Substitutions in a minibinder against a LysR family protein

The target is a regulatory helix-turn-helix LysR family protein from Stella.

Target sequence: MSDMDLRQQLRYRTLAAFRLTVETRSATRAAEVLGITQPAVSQLLAGLERAVGFQLFSRGAGRRLEPTGEARLLLEHVSRVLDAMGGLERLAKSLAGAEGRLEDRPIGTPRAWHQQPAE

Starting binder sequence: SEAEEEMREAEELYEEFKEFLSILKDSMVDEAEEIARELIEVARSNPEVRRRLIEFLKRFIKHFRGFMRFLLGRR

Backbone model:
């Protein structure tokens, strides 16, 4: 897999969609949380599967999505990166309360993380 | 001085943080870069902000390096 293919599929939204799909066992529910369509979630996950070279989900008993063993390992890394990104938001938020300065947008929240209306 | 050394460290970590953010490529990441840049400027005169920013940058970089090693090691 080329470095360019990996970079094209490692978007923040793709990683968020992956984590939400594992947590909910449902691409439909992940789509609802993200405010995008279920086909868009499926497309993001398919791209991630191509980039990493293994399947992320299979169908278990009762037709629910089941994370594969590889997906569970990937999730641990994804969660650490996404949770660390959340730390930046928390730091900025604590300073907004003490310093008063990121006032042109939701306090302590990066604009991209909150200010994604149906654009 | 200790403050100058800490700011030099924070600036070096910030440059590495930007390199990793360029891999993630979307508009949410652009906002994260801008916020970190603004925090660098506050850190010049605020030791508590400086310390907390260094802690954040070190943690993010550690986890992102682990993530990339996992991904590249499976090719």
């Amino acid at each position: 897999m080329s470095d360019m293919d990996l970079r094209q599929q490692l978007r923040y939204r793709t990683l968020a969609a992956f984590r939400l799909t594992v947590e909910t066992r449902s691409a439909t529910r992940a789509a609802e949380v993200l405010g995008i369509t279920q086909p868009a979630v499926s497309q993001l996950l398919a791209g991630l599967e191509r980039a990493v070279g293994f399947q992320l989900f299979s169908r278990g008993a009762g037709r629910r999505l089941e994370p594969t063993g590889e997906a569970r390992l990937l999730l641990e890394h994804v969660s650490r990166v996404l949770d660390a990104m959340g730390g930046l938001e928390r730091l900025a938020k604590s300073l907004a309360g003490a310093e008063g300065r990121l006032e042109d947008r939701p306090i302590g929240t990066p604009r991209a993380w909150h200010q994604q209306p149906a654009e | 001085s200790e403050a100058e050394e800490e700011m030099r460290e924070a600036e070096e970590l910030y440059e590495e943080f930007k390199e990793f953010l360029s891999i993630l490529k979307d508009s949410m990441v652009d906002e994260a870069e801008e916020i970190a840049r603004e925090l660098i400027e506050v850190a010049r005169s605020n030791p508590e902000v400086r310390r907390r920013l260094i802690e954040f940058l070190k943690r993010f970089i550690k986890h992102f390096r682990g993530f990339m090693r996992f991904l590249l090691g499976r090719r």

All structures and binding changes here are a model's predictions, not measurements.

Problem 1. The starting binder, our first parent, receives F67H and L71G in helix 3. F67 lies against target L10, L15, H77, V78 and V81, and L71 against target L6 and L10. Is the pair harmful or helpful?

Solution. Very harmful, the prediction suggests. The variant cannot be placed reliably on the target. Both substitutions remove nonpolar surface that probably suits this greasy patch, but their effects cannot be separated.

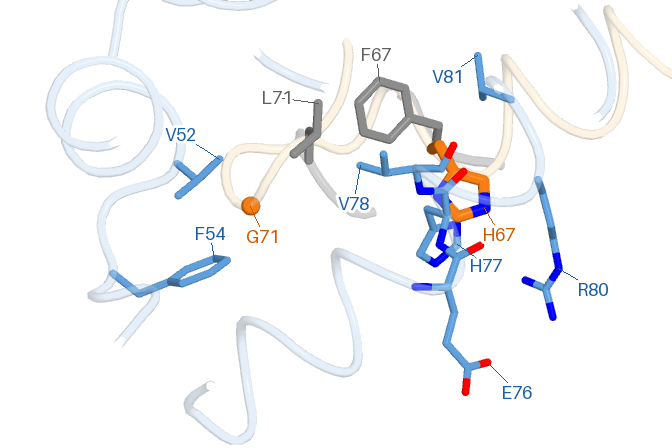
F67H and L71G overlaid on the parent's pose near target V52, F54, H77, V78 and V81, with old side chains gray, new ones orange and target residues blue. Each close-up shows one of several predicted models, with close polar atoms joined by dashes; the text counts only contacts that most of the models share.

Problem 2. In binder helix 2, E31 forms a salt bridge with target R105, and L39 touches target L91 and L95. Are E31Q and L39Q likely to strengthen binding?

Solution. No, they are predicted to weaken it. Q31 has no stable partner, and Q39 meets target A92 instead. Polar glutamine may suit the target's leucines poorly, though the lost bridge could also matter.

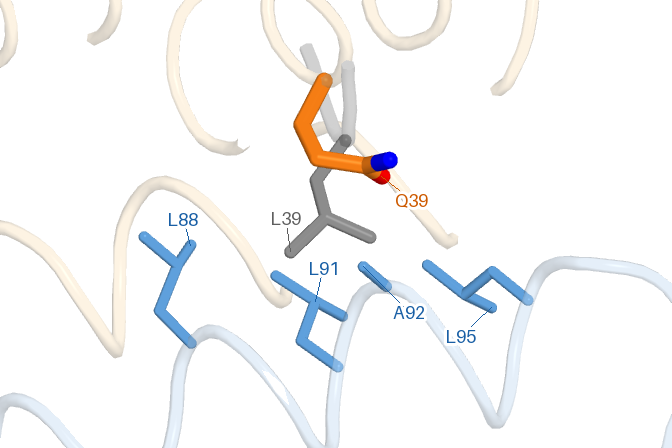
L39Q beside target L88, L91, A92 and L95.

Problem 3. In helix 3, binder F60 rests on target A84 and M85, and L71 on target L6 and L10. Would F60Y with L71Q make the binder better?

Solution. Probably not; it looks far worse, and no dependable arrangement emerges. Each substitution brings a polar group to a nonpolar contact, where burial may be costly.

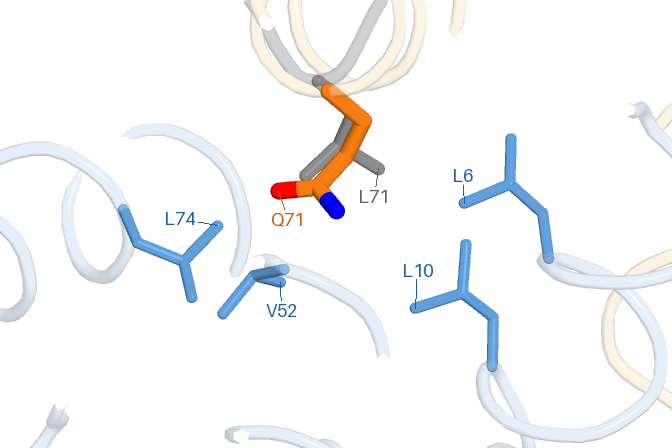
L71Q beside target L6, L10, V52 and L74.

Problem 4. This step makes M28K, F56A and R75Q. M28 in helix 2 touches target Y12, A112 and W113; F56 in helix 3 touches target G87 and L88; terminal R75 touches target M1 and hydrogen-bonds to its backbone. Is the set harmful or helpful?

Solution. Helpful, by prediction, and the variant becomes the parent. K28 keeps target Y12 and forms a salt bridge with E89, while Q75 only grazes target M1 and L6. A56 retains target L88, which binder F17 and L57 now reach as I35 lets go. The charge pair and the room left by alanine may both help, but neither is isolated.

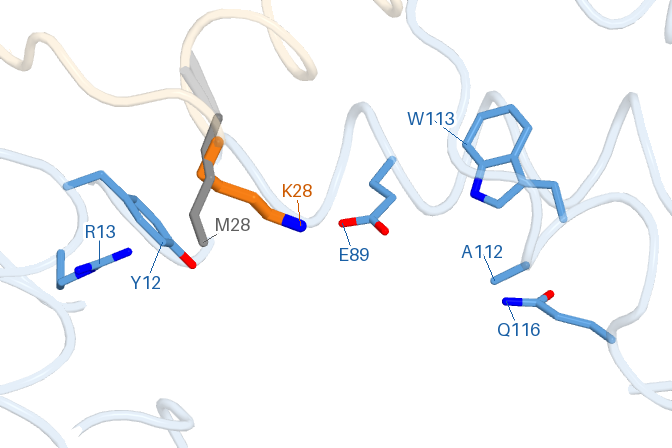
M28K among target Y12, E89, A112 and W113.

Problem 5. Binder L21 in helix 1 brushes target M85, and F64 in helix 3 sits on target V81. Are L21I and F64V likely to strengthen binding?

Solution. No, predicted binding weakens. Both keep their partners, so the contacts do not explain the loss. These beta-branched residues may be less comfortable in helices.

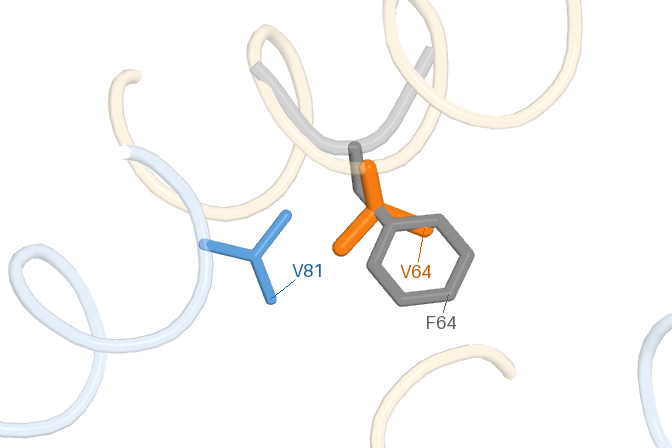
F64V beside target V81.

Problem 6. Binder F17 in helix 1 and L57 in helix 3 meet target L88. Farther along helix 3, F70 covers target F54, L73, L74 and H77. Would F17M, L57K and F70Y make the binder better?

Solution. Probably not; it looks much worse, with no trustworthy placement. Burying lysine beside target L88 is one plausible cause, though the other substitutions may contribute.

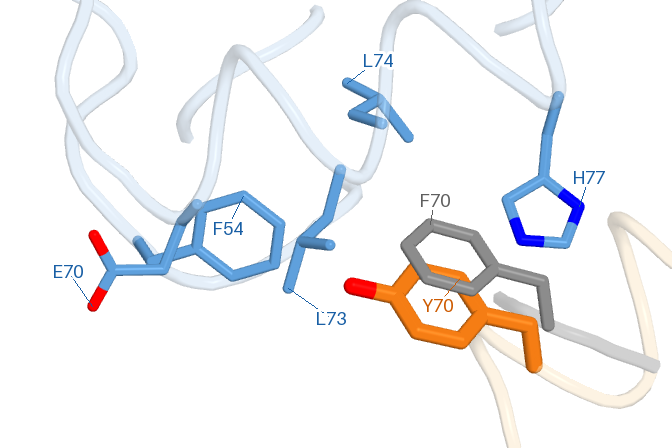
F70Y among target F54, L73, L74 and H77.

Problem 7. This step makes F17K, L24M and R59G. F17 touches target L88; L24, ending helix 1, touches target L10 and shares a backbone hydrogen bond with Y12; R59 in helix 3 skims target A84. Is the set harmful or helpful?

Solution. Harmful, in the model. K17 still touches target L88, and M24 keeps the backbone bond while meeting target Y12, V81 and M85. A charge beside leucine, or a helix loosened by glycine, may outweigh that packing.

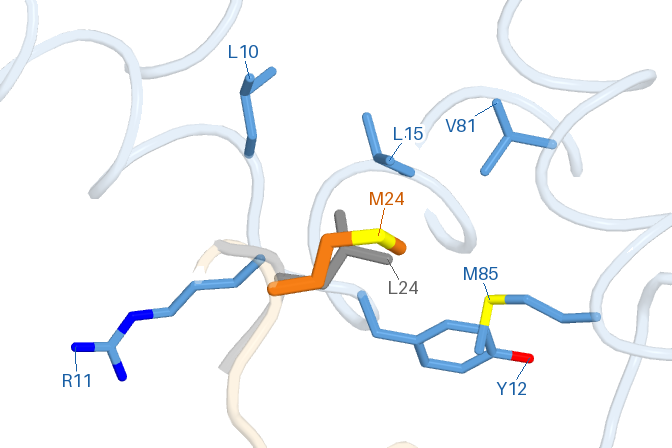
L24M among target L10, Y12, V81 and M85.

Problem 8. Binder K28 touches target Y12 and pairs with E89, F64 touches target V81, and F70 covers target F54, L73, L74 and H77. Are K28E, F64W and F70R likely to strengthen binding?

Solution. No, they are expected to weaken it greatly. E28 keeps target Y12 but loses the salt bridge, W64 stays on target V81, and R70 retains only target H77. Charge reversal and lost nonpolar packing are both plausible causes.

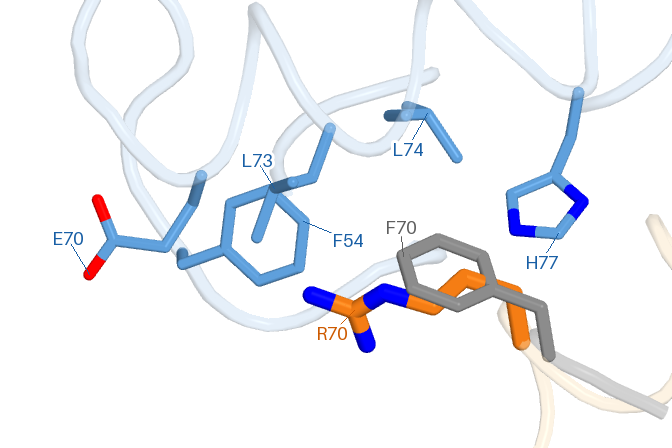
F70R among target F54, L73, L74 and H77.

Problem 9. Binder loop residue D26 touches target Y12 and hydrogen-bonds to the backbone of R13. L39 meets target L91 and A92, and Q75 grazes target M1 and L6. Would D26W, L39A and Q75Y make the binder better?

Solution. Probably not; it looks worse. W26 touches target Y12 and M85 without the hydrogen bond, and A39 only brushes target L95. Y75 settles against target L6 and V52 and bonds to the A51 backbone, seemingly too little to repay those losses.

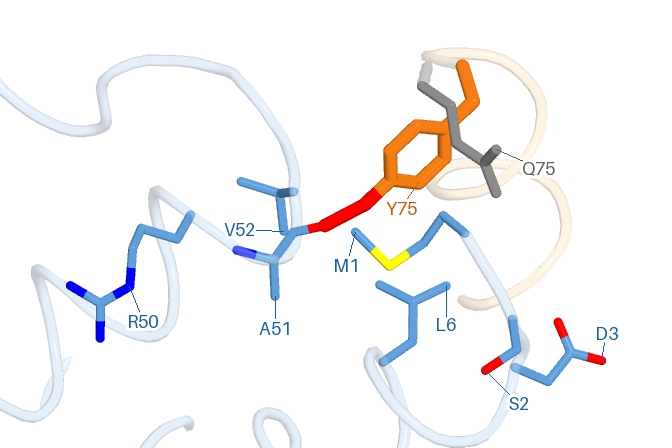
Q75Y near target M1, L6, A51 and V52.

Problem 10. Binder E38 in helix 2 hardly reaches target I107, while F64 rests on target V81. Is E38R with F64H harmful or helpful?

Solution. Strongly harmful, as computed. R38 skims target E99, and H64 nearly loses target V81. Binder E31 also comes near the like-charged target E89. Since position 38 is peripheral, the more polar ring at 64 is the likelier cause, though it is not tested alone.

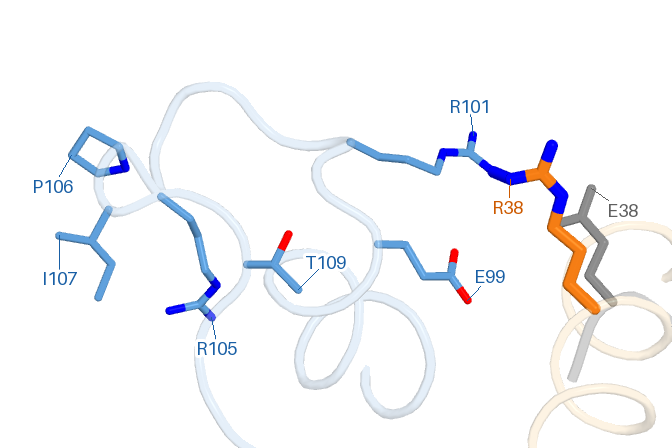
E38R near target E99, R101, R105 and I107.

Problem 11. Late in binder helix 3, F70 covers target F54, L73, L74 and H77, and L72 brushes target D3 and L6. Are F70Q and L72P likely to strengthen binding?

Solution. No, modelled binding weakens. The binder shifts, with Q70 keeping only target L74 and P72 meeting target V52. Binder F67 loses target V81, and R74 loses target F54. Proline may distort the helix just where glutamine removes aromatic packing.

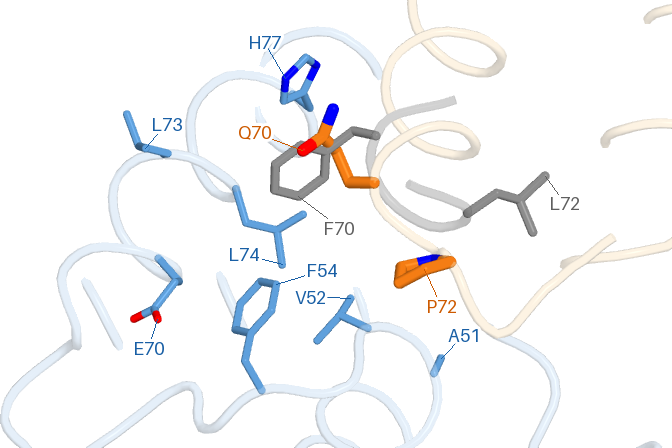
F70Q and L72P near target V52, F54, L73, L74 and H77.

Problem 12. Binder L24 touches target L10 and bonds to the Y12 backbone. In helix 3, R52 leans on target L91, and F67 contacts target L10, L15, L74, H77, V78 and V81. Would L24A, R52E and F67T make the binder better?

Solution. Probably not; it looks far worse. The binder moves, A24 meets target R11 instead, and binder D26 loses its contacts. E52 keeps target L91, but T67 holds only target H77. Shrinking the side chains at 24 and 67 probably loosens both sites.

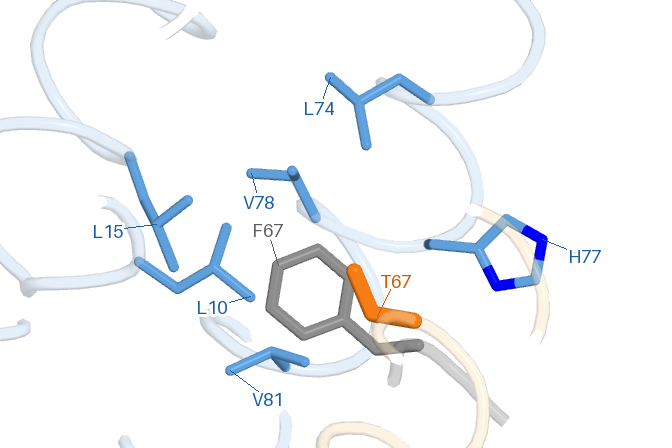
F67T among target L10, L15, L74, H77, V78 and V81.

Problem 13. This step makes E38M, V49L and A56F. E38 grazes target I107; in helix 3, V49 touches target L95 and A56 touches target L88. Is the set harmful or helpful?

Solution. Harmful, the model suggests. M38 brushes target A92 and L95, L49 adds target L91, and F56 spans target A84, G87 and L88. Binder F17 and L57 lose target L88 as binder I35 regains it, reversing the rearrangement of step 4. The restored ring may keep its neighbours away, so a residue's own added contacts need not improve the whole.

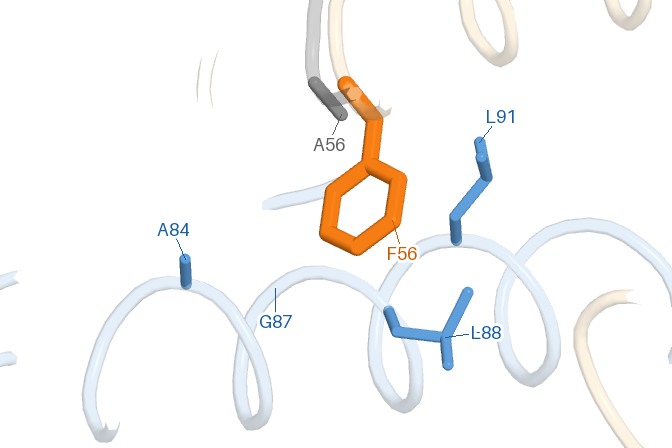
A56F beside target A84, G87, L88 and L91.

Problem 14. Binder R52 touches target L91, and F67 occupies the pocket of target L10, L15, L74, H77, V78 and V81. Are R52M and F67V likely to strengthen binding?

Solution. No, predicted binding falls sharply. M52 keeps target L91, whereas V67 reaches only target H77, and binder D26 loses its bond to target R13. Valine is nonpolar but probably too short for this pocket.

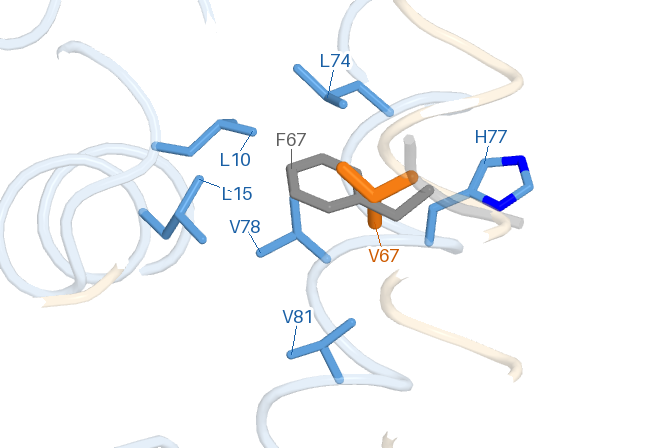
F67V among target L10, L15, L74, H77, V78 and V81.

Problem 15. Binder E38 skims target I107, A56 touches target L88, and F67 sits in the same pocket. Would E38D, A56R and F67V make the binder better?

Solution. Probably not; it looks worse. In a shifted pose, D38 has no stable partner, R56 keeps target L88 and bonds to the G87 backbone, and V67 meets target L74, H77 and V78. Binder L24 loses its backbone bond to target Y12. The shift may partly compensate for valine's short reach, at a cost elsewhere.

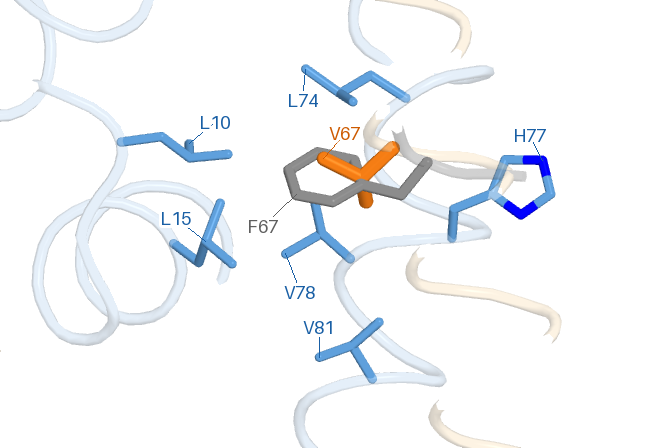
F67V with target L10, L15, L74, H77, V78 and V81.

Problem 16. Binder K25 in the loop lightly touches target R11, and A32 in helix 2 just reaches target M85. Is K25S with A32I harmful or helpful?

Solution. Helpful, according to the prediction, and this variant becomes the parent. S25 still only grazes target R11, while I32 presses against target M85 and E89. Isoleucine probably fills space that alanine leaves empty, although serine may share the credit.

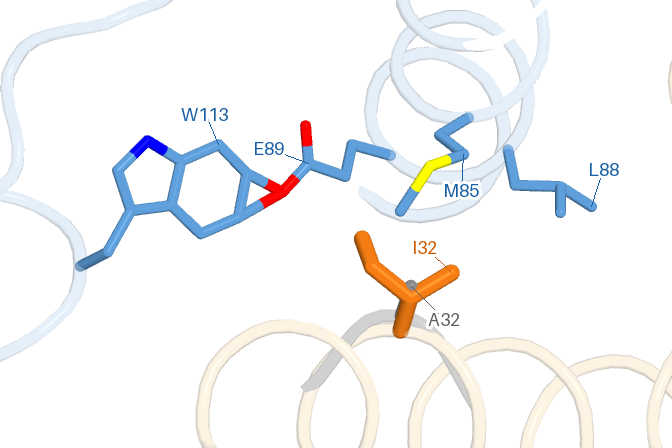
A32I among target M85, L88, E89 and W113.

Problem 17. Binder E11 and Y14 in helix 1 and E31 in helix 2 have no lasting contact with the target. Are E11D, Y14F and E31K likely to strengthen binding?

Solution. No, they are predicted to be about neutral, and the parent stays. The new residues find no steady partners either, which probably explains why even a charge reversal is tolerated.

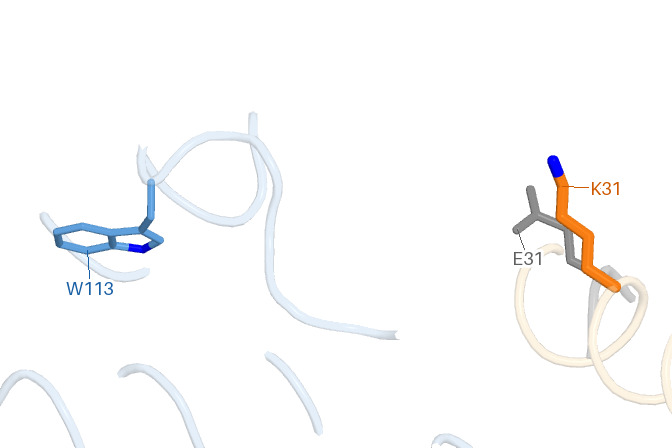
E31K with target W113.

Problem 18. Binder E11 has no steady target partner, while F67 contacts target L10, L15, L74, H77, V78 and V81. Would E11D with F67L make the binder better?

Solution. Probably not; it looks about unchanged, so the parent is kept. L67 touches just target H77 and V81, and binder M68 picks up target L10. Unlike valine or threonine, leucine still reaches target V81, suggesting that nonpolar reach matters more than an aromatic ring.

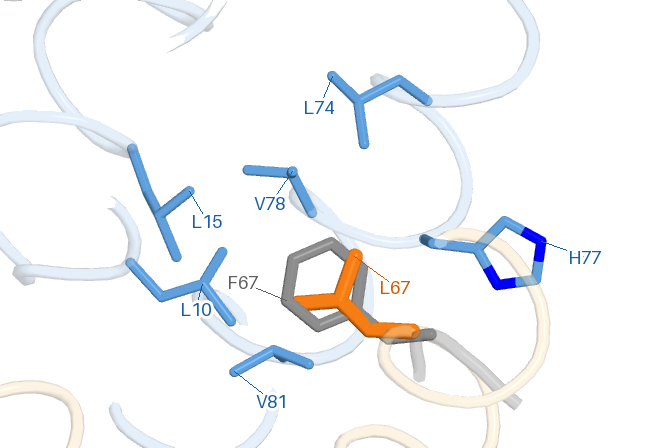
F67L among target L10, L15, L74, H77, V78 and V81.

Problem 19. Binder D26 touches target Y12 and bonds to the R13 backbone, and F67 fills its pocket by target H77 and V81. Is D26E with F67D harmful or helpful?

Solution. Very harmful, by prediction. E26 trades the backbone bond for a salt bridge with target R13. D67 hydrogen-bonds to target H77 and pairs with R80 but leaves the nonpolar residues behind. The new polar bonds seem unable to replace that packing.

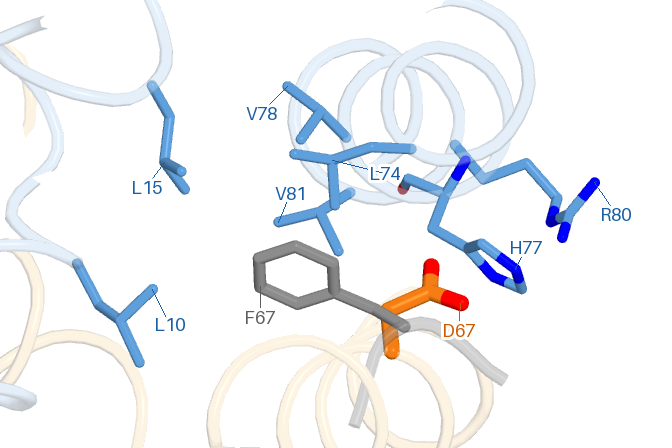
F67D among target L10, L15, H77, R80 and V81.

The best design is the parent from step 16, carrying K25S, M28K, A32I, F56A and R75Q. It is predicted to be far better than the start, with a confidently modelled interface.

Final binder sequence: SEAEEEMREAEELYEEFKEFLSILSDSKVDEIEEIARELIEVARSNPEVRRRLIEALKRFIKHFRGFMRFLLGRQ

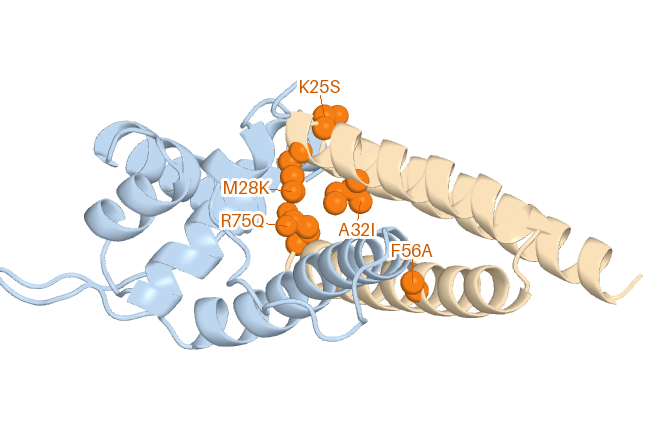
The final complex, with the target pale blue, the binder pale orange and side chains that differ from the start as orange spheres.

Against this target, the predictions favor a nonpolar face on binder helix 3: F60 on target A84 and M85, F64 on target V81, F70 on target F54, L73, L74 and H77, and L71 on target L10 and V52. Binder position 67 appears to need a large hydrophobe, phenylalanine or leucine, that reaches target V81. Because substitutions come in groups, each preference is an inference.

Elsewhere they favor a small residue at binder position 56, letting F17 and L57 reach target L88, and aliphatic bulk at 32 and 39 against target M85 and L91 respectively. The favored polar links join binder L24 and D26 to the backbone of target Y12 and R13, and binder K28 to target E89. The predictions argue against short, polar or charged replacements for the large hydrophobes of helix 3, against glycine or proline in that helix, and against giving up its packing to gain salt bridges.